A minibinder against ribosomal protein S18-alanine N-acetyltransferase

The surface covered here belongs to ribosomal protein S18-alanine N-acetyltransferase from Rhodospirillales. It is made of two helical stretches and a bit of loop, with hydrophobic side chains lying among polar and charged ones. A 90-residue minibinder meets it mainly with a sheet of strands. All structures and binding outcomes below are computed predictions, and none comes from an experiment.

The target sequence: MSDETLTIRPVDGFDIPVLTALHAACFTAPWDQPWTQRSFAEVLQMPGAGACIAALGPEPVGFALARVVADEAELLLIGIHPEHRRAGYGRMLLDHMFKALRVAGAARLFLEVAENNPAATAFYRAAGFEPVGRRAKYYQGEDALVLAKALRAGIAETSK

The starting binder: SKELLSEKMREIAREVYEYLEERYGEEDEIDYVEGPDEIQIWIRDILVNVKADINEDEVRAQVSRGEEYRRMNDVDAEEVIRVLREWLRR

A model of the two together, with the target as the first chain:
């Protein structure tokens, strides 16, 4: 049996150690805000919060965390372990999140990305996100772009 | 029943919390947080999760510190406390 197929599953509080380890491995830049075990625990208890883990067999290799309020969602974190960064895994995880958030009732998904992070911006744009705003983040001398993606087609407006 | 299992979960968590308060409460803060599906207890950098597993008709617990964890199925408070004693002595 091959354990090389990527699987993606929802998480609960028992997965917090795995999430903490994946975050530490994925977010090593000086401007990254490390999430602690307590940060994960608190966010996962918020209404509308959800997370998933991507794995190759028994090995966790990535994760994503989002929150839905009414018909809007925010992608809070997404990461693939550096040893498993291959074309397609990040996109597969993101596509899974699109489906899960759609089922949870979200019509749009928002995220923030540092303006000087062109690789992340290109990744999100390739996945159908478009810029919709900007936020000032003066502590690093750097702004964040706000990107958004429609999770449902505009058919609902035309079918009224 | 689901109500009985939830009450068992709360009783186990309360017993663990009371043990920690009695043994460590003078020097450590012990937090007790009840969420939608589980109860969390915090001491130092240790997290205890206690949850009712309706499908298995049992209470499950996990003790964790950072990336290290110990999971326990069909648990009582004494088992959780035993693991906590081991970890707090480290």
């Amino acid at each position: 049996m091959s354990d090389e197929t990527l699987t993606i599953r929802p998480v609960d509080g028992f997965d917090i150690p795995v999430l903490t380890a994946l975050h530490a491995a994925c977010f090593t830049a000086p401007w990254d805000q490390p999430w602690t075990q307590r940060s994960f625990a608190e966010v996962l208890q918020m209404p509308g919060a959800g997370a998933c883990i991507a794995a190759l067999g028994p090995e966790p290799v990535g994760f994503a965390l989002a929150r839905v309020v009414a018909d809007e969602a925010e992608l809070l974190l997404i990461g693939i372990h550096p040893e498993h960064r291959r074309a397609g895994y990040g996109r597969m995880l993101l596509d899974h999140m699109f489906k899960a958030l759609r089922v949870a009732g979200a019509a749009r998904l928002f995220l923030e990305v540092a303006e000087n992070n062109p690789a992340a911006t290109a990744f999100y744009r390739a996945a159908g996100f478009e810029p919709v705003g900007r936020r000032a983040k003066y502590y690093q001398g750097e702004d964040a772009l706000v990107l958004a993606k429609a999770l449902r087609a505009g058919i609902a407006e035309t079918s009224k | 029943s689901k109500e009985l299992l939830s009450e068992k979960m709360r009783e186990i968590a309360r017993e663990v919390y009371e043990y920690l308060e009695e043994r460590y409460g003078e020097e450590d803060e012990i937090d007790y947080v009840e969420g939608p599906d589980e109860i969390q207890i915090w001491i130092r950098d240790i997290l205890v999760n206690v949850k009712a597993d309706i499908n298995e008709d049992e209470v499950r617990a996990q003790v964790s510190r950072g990336e290290e964890y110990r999971r326990m199925n069909d648990v009582d408070a004494e088992e959780v406390i035993r693991v906590l004693r081991e970890w707090l002595r480290r």

At the outset, the binder's Asn49, Lys51, Arg60, Gln62 and Arg71 surround the target's Phe14, while its Trp42 lies against the target's Gln37, Arg38 and Ala41. Every design makes swaps in the incumbent, the best binder so far, and is judged against it.

The first design changes aspartate 45 to tryptophan and glycine 66 to lysine, both in loops. Asp45 grazes the target's Gln37, and the backbone of Gly66 hydrogen bonds to it. Computed binding goes down sharply, and the binder cannot be placed with confidence. Either larger side chain might crowd Gln37 or distort its own loop.

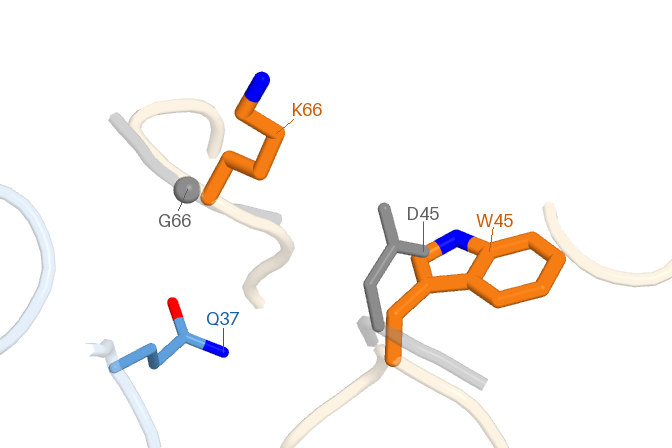
Glycine 66 to lysine and aspartate 45 to tryptophan near the target's Gln37, with old side chains gray, new ones orange and target residues blue. Throughout, dashed lines are the polar contacts of just the one model drawn; the description keeps to bonds found in a majority of the models.

On strand 2, glutamine 40 goes to methionine and tryptophan 42 to glutamate. Gln40 rests against the target's Gln45, beside the patch under Trp42. This is a far poorer predicted binder, with no dependable pose. Trading a broad ring for a small charged group is a plausible cause, though the methionine may contribute.

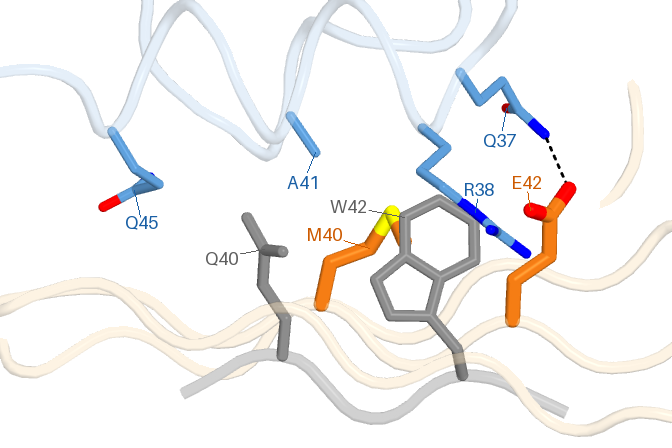
Tryptophan 42 to glutamate and glutamine 40 to methionine, with the target's Gln37, Arg38, Ala41 and Gln45.

Next comes arginine 71 to alanine, on strand 5. The arginine leans on the target's Phe14 and hydrogen bonds to its backbone. Computed binding is essentially unchanged, and the incumbent stays. Alanine makes no lasting contact, which suggests that the other residues around Phe14 suffice.

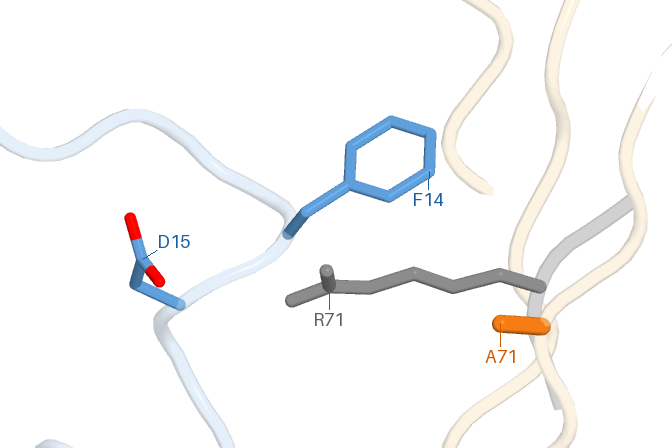
Arginine 71 to alanine, beside the target's Phe14 and Asp15.

Asparagine 49 to valine alters a strand 3 residue that touches the target's Phe14. Computed binding goes up, and this design becomes the incumbent. Valine meets both Gly13 and Phe14 of the target; as a branched hydrophobic residue, it probably suits both the strand and the neighboring ring. The binder's Val33 also reaches the target's Gln45, and its Glu38 hydrogen bonds to the Gly13 backbone, though close to the like charge of the target's Asp12.

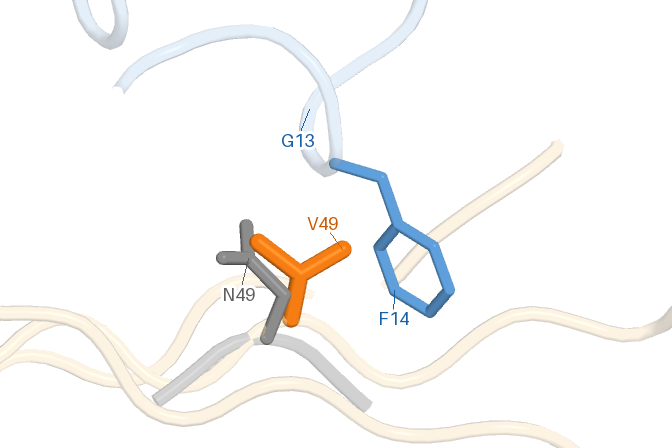
Asparagine 49 to valine, with the target's Gly13 and Phe14.

Tryptophan 42 to phenylalanine is then paired with glutamate 67 to glycine, at a loop position touching the target's Ala21. Computed binding holds level, and neither swap is kept. Phenylalanine still covers the target's Arg38 and Ala41, but both it and the binder's Leu47 lose Gln37, while Gly67 only brushes the target's Pro17. A smaller ring appears adequate in this combination.

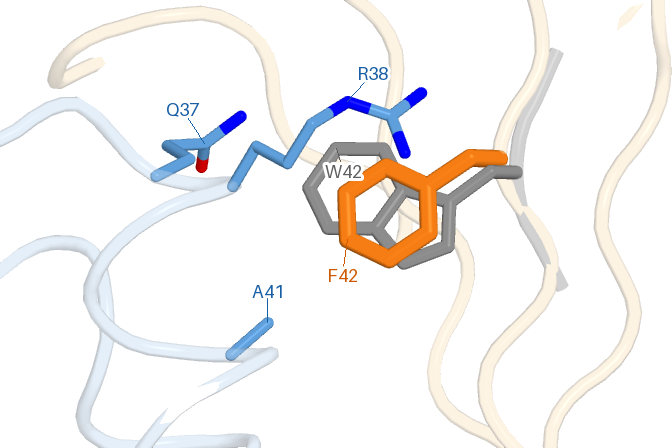
Tryptophan 42 to phenylalanine, facing the target's Gln37, Arg38 and Ala41.

Glycine 66 to leucine changes a loop residue that, in this incumbent, just skims the target's Pro17 and Gln37. The result is a poorer predicted binder. Leucine makes the same faint contacts, and the binder's Arg71 loses its hydrogen bond. Since removing that arginine cost little earlier, a likelier reason is that the loop needs the backbone freedom of glycine.

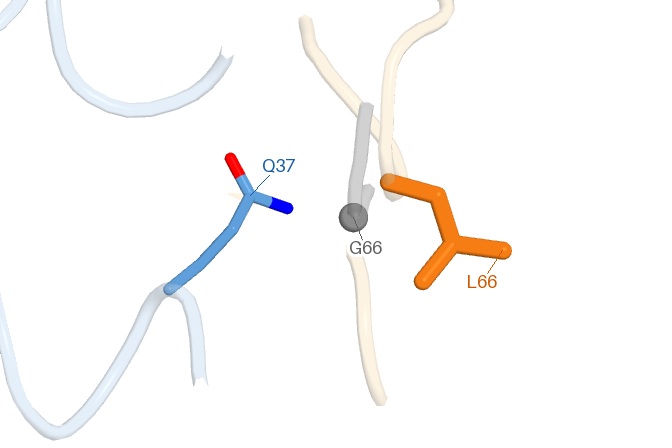
Glycine 66 to leucine, near the target's Gln37.

Another design takes glycine 35 to tryptophan and glutamine 40 to arginine. The loop glycine is at the fringe of the target's Gln45, and Gln40 lies against Ala41 and Gln45. Computed binding goes down steeply. Tryptophan does reach the target's Leu44 and Gln45, but arginine makes only glancing contacts, and the binder's Lys51 no longer nestles against the target's Asp12. The added bulk may disturb the fit across the sheet.

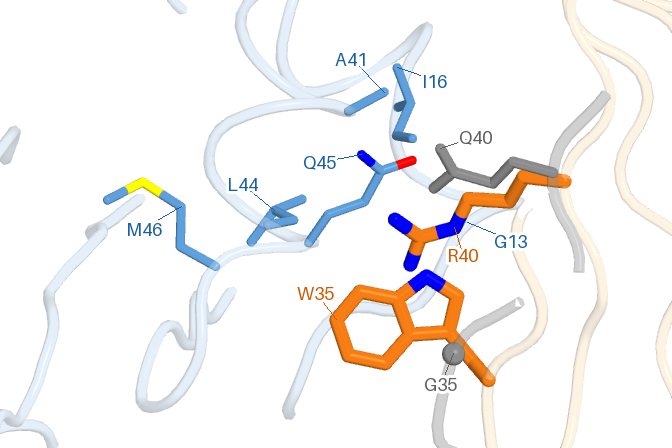
Glutamine 40 to arginine and glycine 35 to tryptophan, with target residues including Ala41, Leu44 and Gln45.

Isoleucine 81 to leucine falls in the binder's second helix, with no regular target contact. Computed binding stays about where it was, as does the incumbent. Leucine is also clear of the interface, and presumably fills much the same space.

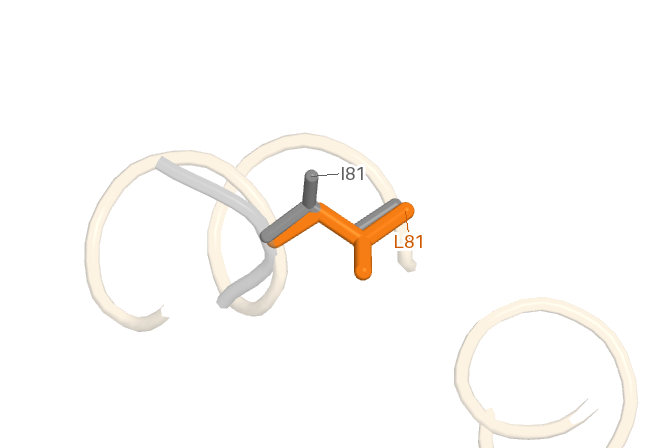
Isoleucine 81 to leucine, with no target residue near enough to draw.

Glutamine 40 to leucine comes with alanine 61 to tyrosine. Gln40 spans the target's Ala41 and Gln45, while Ala61, on strand 4, hardly meets Phe14. Computed binding goes down. Leucine keeps only Ala41, and tyrosine gains nothing. The binder's Glu38 finds a hydrogen bond to Gln45, but its Trp42 slips off Ala41, Tyr69 leaves Pro17, and Arg71 loses its hydrogen bond. Such scattered losses suggest a shifted sheet, which either swap could cause.

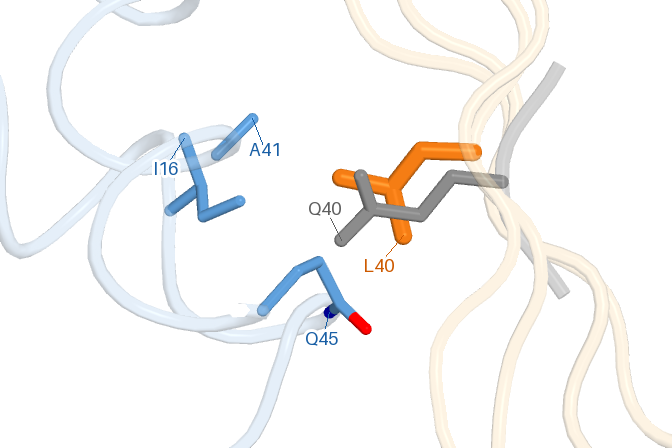
Glutamine 40 to leucine, with the target's Ile16, Ala41 and Gln45.

Tyrosine 69 to phenylalanine removes a hydroxyl from the strand 5 ring that sits on the target's Pro17. The design is neither a better nor a poorer predicted binder, and is set aside. The proline contact persists, so it probably depends on the ring rather than the hydroxyl.

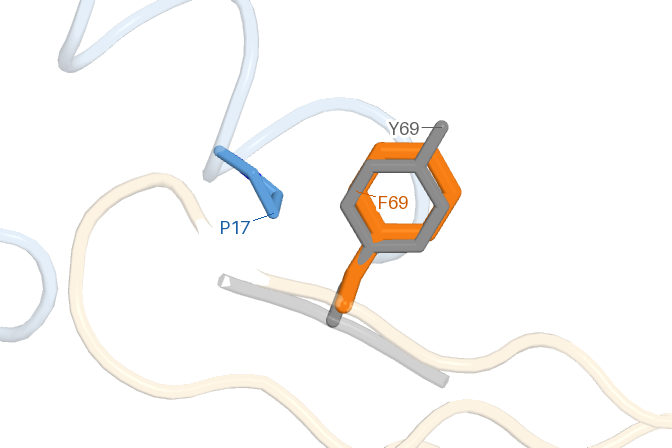
Tyrosine 69 to phenylalanine, against the target's Pro17.

The same swap is now joined by lysine 51 to isoleucine, on strand 3. Lys51 touches the target's Phe14 and Asp12, forming a salt bridge with the latter. Computed binding shows no real change, and the incumbent stands. Isoleucine touches both residues and Phe69 stays on Pro17, though the salt bridge and Arg71's hydrogen bond are gone. Nonpolar contact may make up for the charge pair.

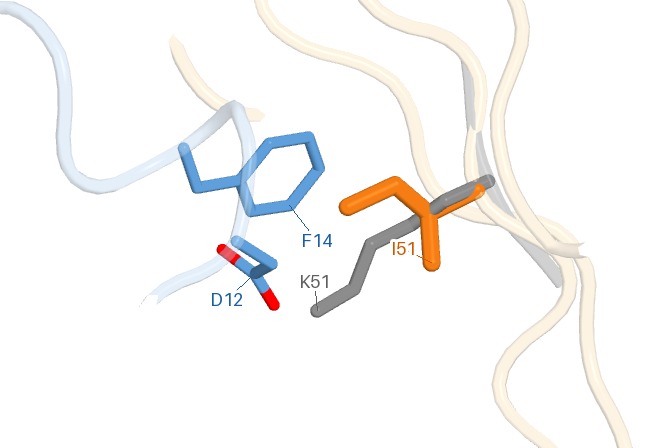
Lysine 51 to isoleucine, with the target's Asp12 and Phe14.

Glutamate 38 to lysine and valine 49 to aspartate follow. Glu38, on strand 2, bonds to the target's Gly13 backbone near Asp12, and Val49 covers Gly13 and Phe14. Computed binding goes down drastically, leaving no trustworthy pose. Lysine might be expected to suit Asp12, so suspicion falls on burying aspartate's charge against Phe14, but the two effects cannot be separated.

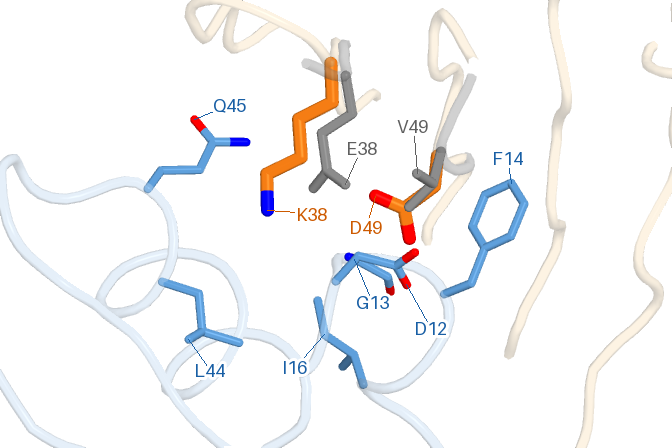
Glutamate 38 to lysine and valine 49 to aspartate, with target residues including Asp12, Gly13 and Phe14.

Two aromatic residues change together, tryptophan 42 to tyrosine and tyrosine 69 to isoleucine. The former covers the target's Gln37, Arg38 and Ala41, the latter Pro17. This is a poorer predicted binder. Tyr42 retains only Arg38, while Ile69 still meets Pro17. The binder's Lys51 and Glu67 lose close contact with Asp12 and Ala21 respectively, and Arg71 its hydrogen bond. Smaller side chains may leave the sheet less well seated.

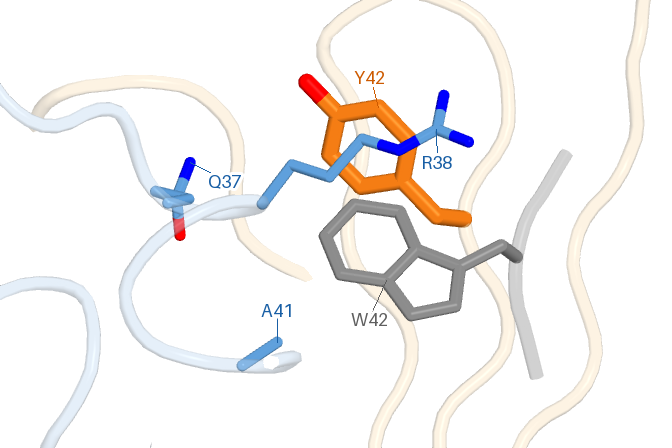
Tryptophan 42 to tyrosine, opposite the target's Gln37, Arg38 and Ala41.

Valine 49 to glutamine, over the target's Gly13 and Phe14, is combined with arginine 89 to alanine, in the second helix and off the interface. Computed binding goes up, and both swaps enter the incumbent. Glutamine stays against Phe14 and hydrogen bonds to the Gly13 backbone. The binder's Glu38 gives up that bond and its closeness to Asp12, and Val33 leaves Gln45. A neutral side chain long enough to reach the backbone may serve better than an acid near Asp12, although a contribution from Ala89, which touches no target residue steadily, remains possible.

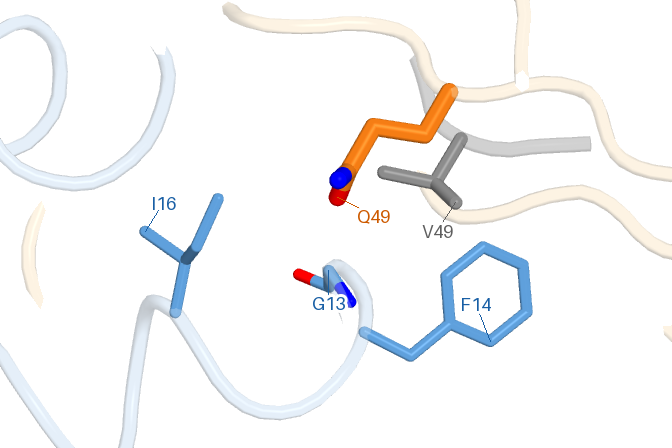
Valine 49 to glutamine, with the target's Gly13, Phe14 and Ile16.

Glycine 35 to phenylalanine accompanies serine 64 to valine. Gly35 grazes the target's Gln45, and Ser64, on strand 4, hydrogen bonds to Gln37. The pair makes a much poorer predicted binder, whose position on the target is uncertain. Valine has no hydroxyl to offer Gln37, and a ring at 35 may strain the loop; either could be responsible.

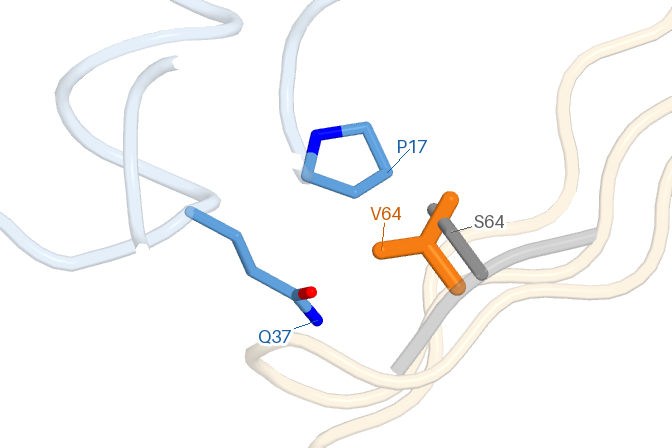
Serine 64 to valine, near the target's Pro17 and Gln37.

Glutamate 38 to leucine and glutamate 67 to glycine remove two acids. Glu38 now only skims the target's Gly13 and Gln45, while Glu67 lies against Thr20 and Ala21. This is a better predicted binder, and it takes over as the incumbent. Leucine settles on Gly13, and Gly67 keeps only faint contacts. The binder's Leu47, Gln49 and Ser64 gain contact with the target's Ile16, Gly13 and Pro17 respectively, though Gly66 loses a backbone hydrogen bond to Gln37. Shedding charge and loop bulk may let the sheet lie closer, but neither swap is tested alone.

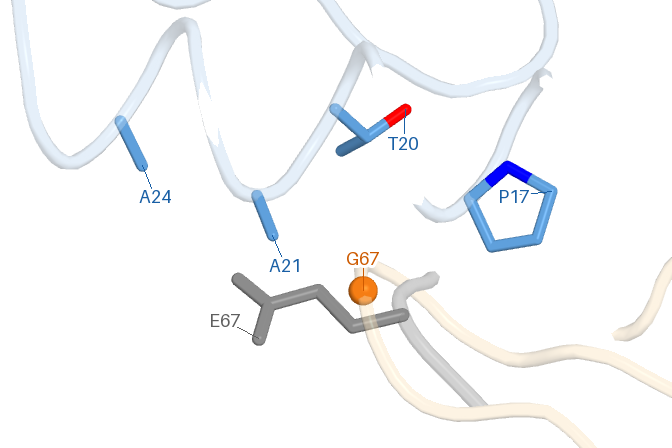
Glutamate 67 to glycine, with the target's Pro17, Thr20, Ala21 and Ala24.

Glutamate 34 to aspartate, on strand 1 and without steady target contact, is tried with tryptophan 42 to phenylalanine, over the target's Gln37, Arg38 and Ala41. Computed binding goes down. Asp34 stays off the target, phenylalanine again misses Gln37, and the binder's Gln49 and Tyr69 lose close contact with Gly13 and Val18 respectively. Phenylalanine was tolerated earlier, so either the changed surroundings need the larger ring or aspartate weakens its strand.

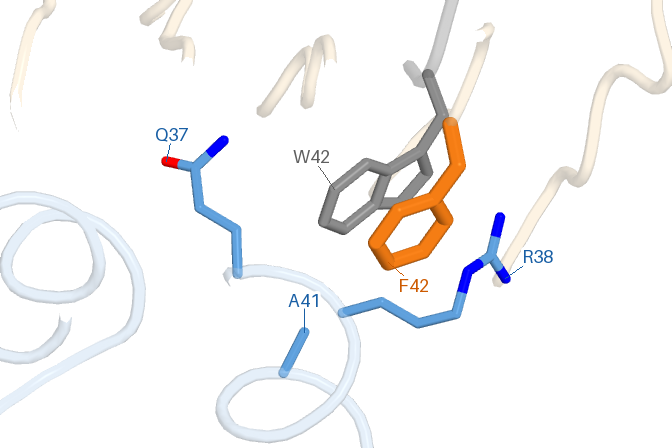
Tryptophan 42 to phenylalanine, beside the target's Gln37, Arg38 and Ala41.

The best design overall therefore carries Leu38, Gln49, Gly67 and Ala89. It is a far better predicted binder than the start, with a confidently modelled interface.

Its sequence: SKELLSEKMREIAREVYEYLEERYGEEDEIDYVEGPDLIQIWIRDILVQVKADINEDEVRAQVSRGGEYRRMNDVDAEEVIRVLREWLAR

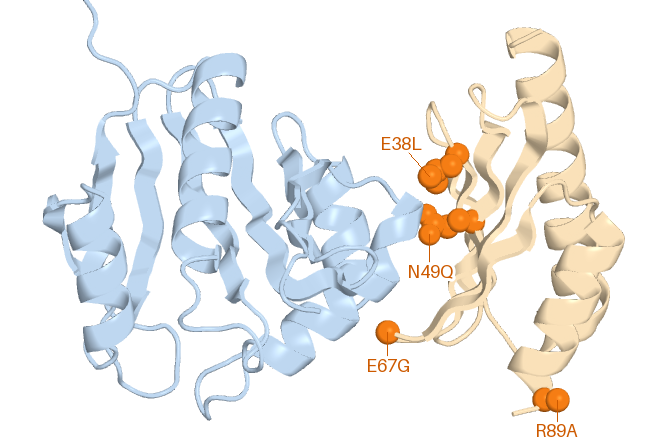
The final complex, with the target pale blue, the binder pale orange and side chains that differ from the start as orange spheres.

The predictions favor a binder that encloses the target's Gly13 and Phe14 and satisfies their backbone. Position 49 does best as glutamine, with valine also improving on asparagine, and the best design has a nonpolar leucine at 38. The binder's Arg60 and Gln62 complete this cluster, though they are never varied; the charges at 51 and 71 appear dispensable.

Over the target's Gln37, Arg38 and Ala41, the predictions favor a broad aromatic at 42, most reliably tryptophan. The best design also keeps the binder's Ser64 hydrogen bonding to Gln37 and its Asp31 paired with Arg38, while either tyrosine or phenylalanine at 69 can cover the target's Pro17. The predictions argue against bulk in place of the binder's Gly66 and, on evidence from paired swaps only, against large rings at 35, acids at 42 or 49, and replacing Gln40 or Ser64.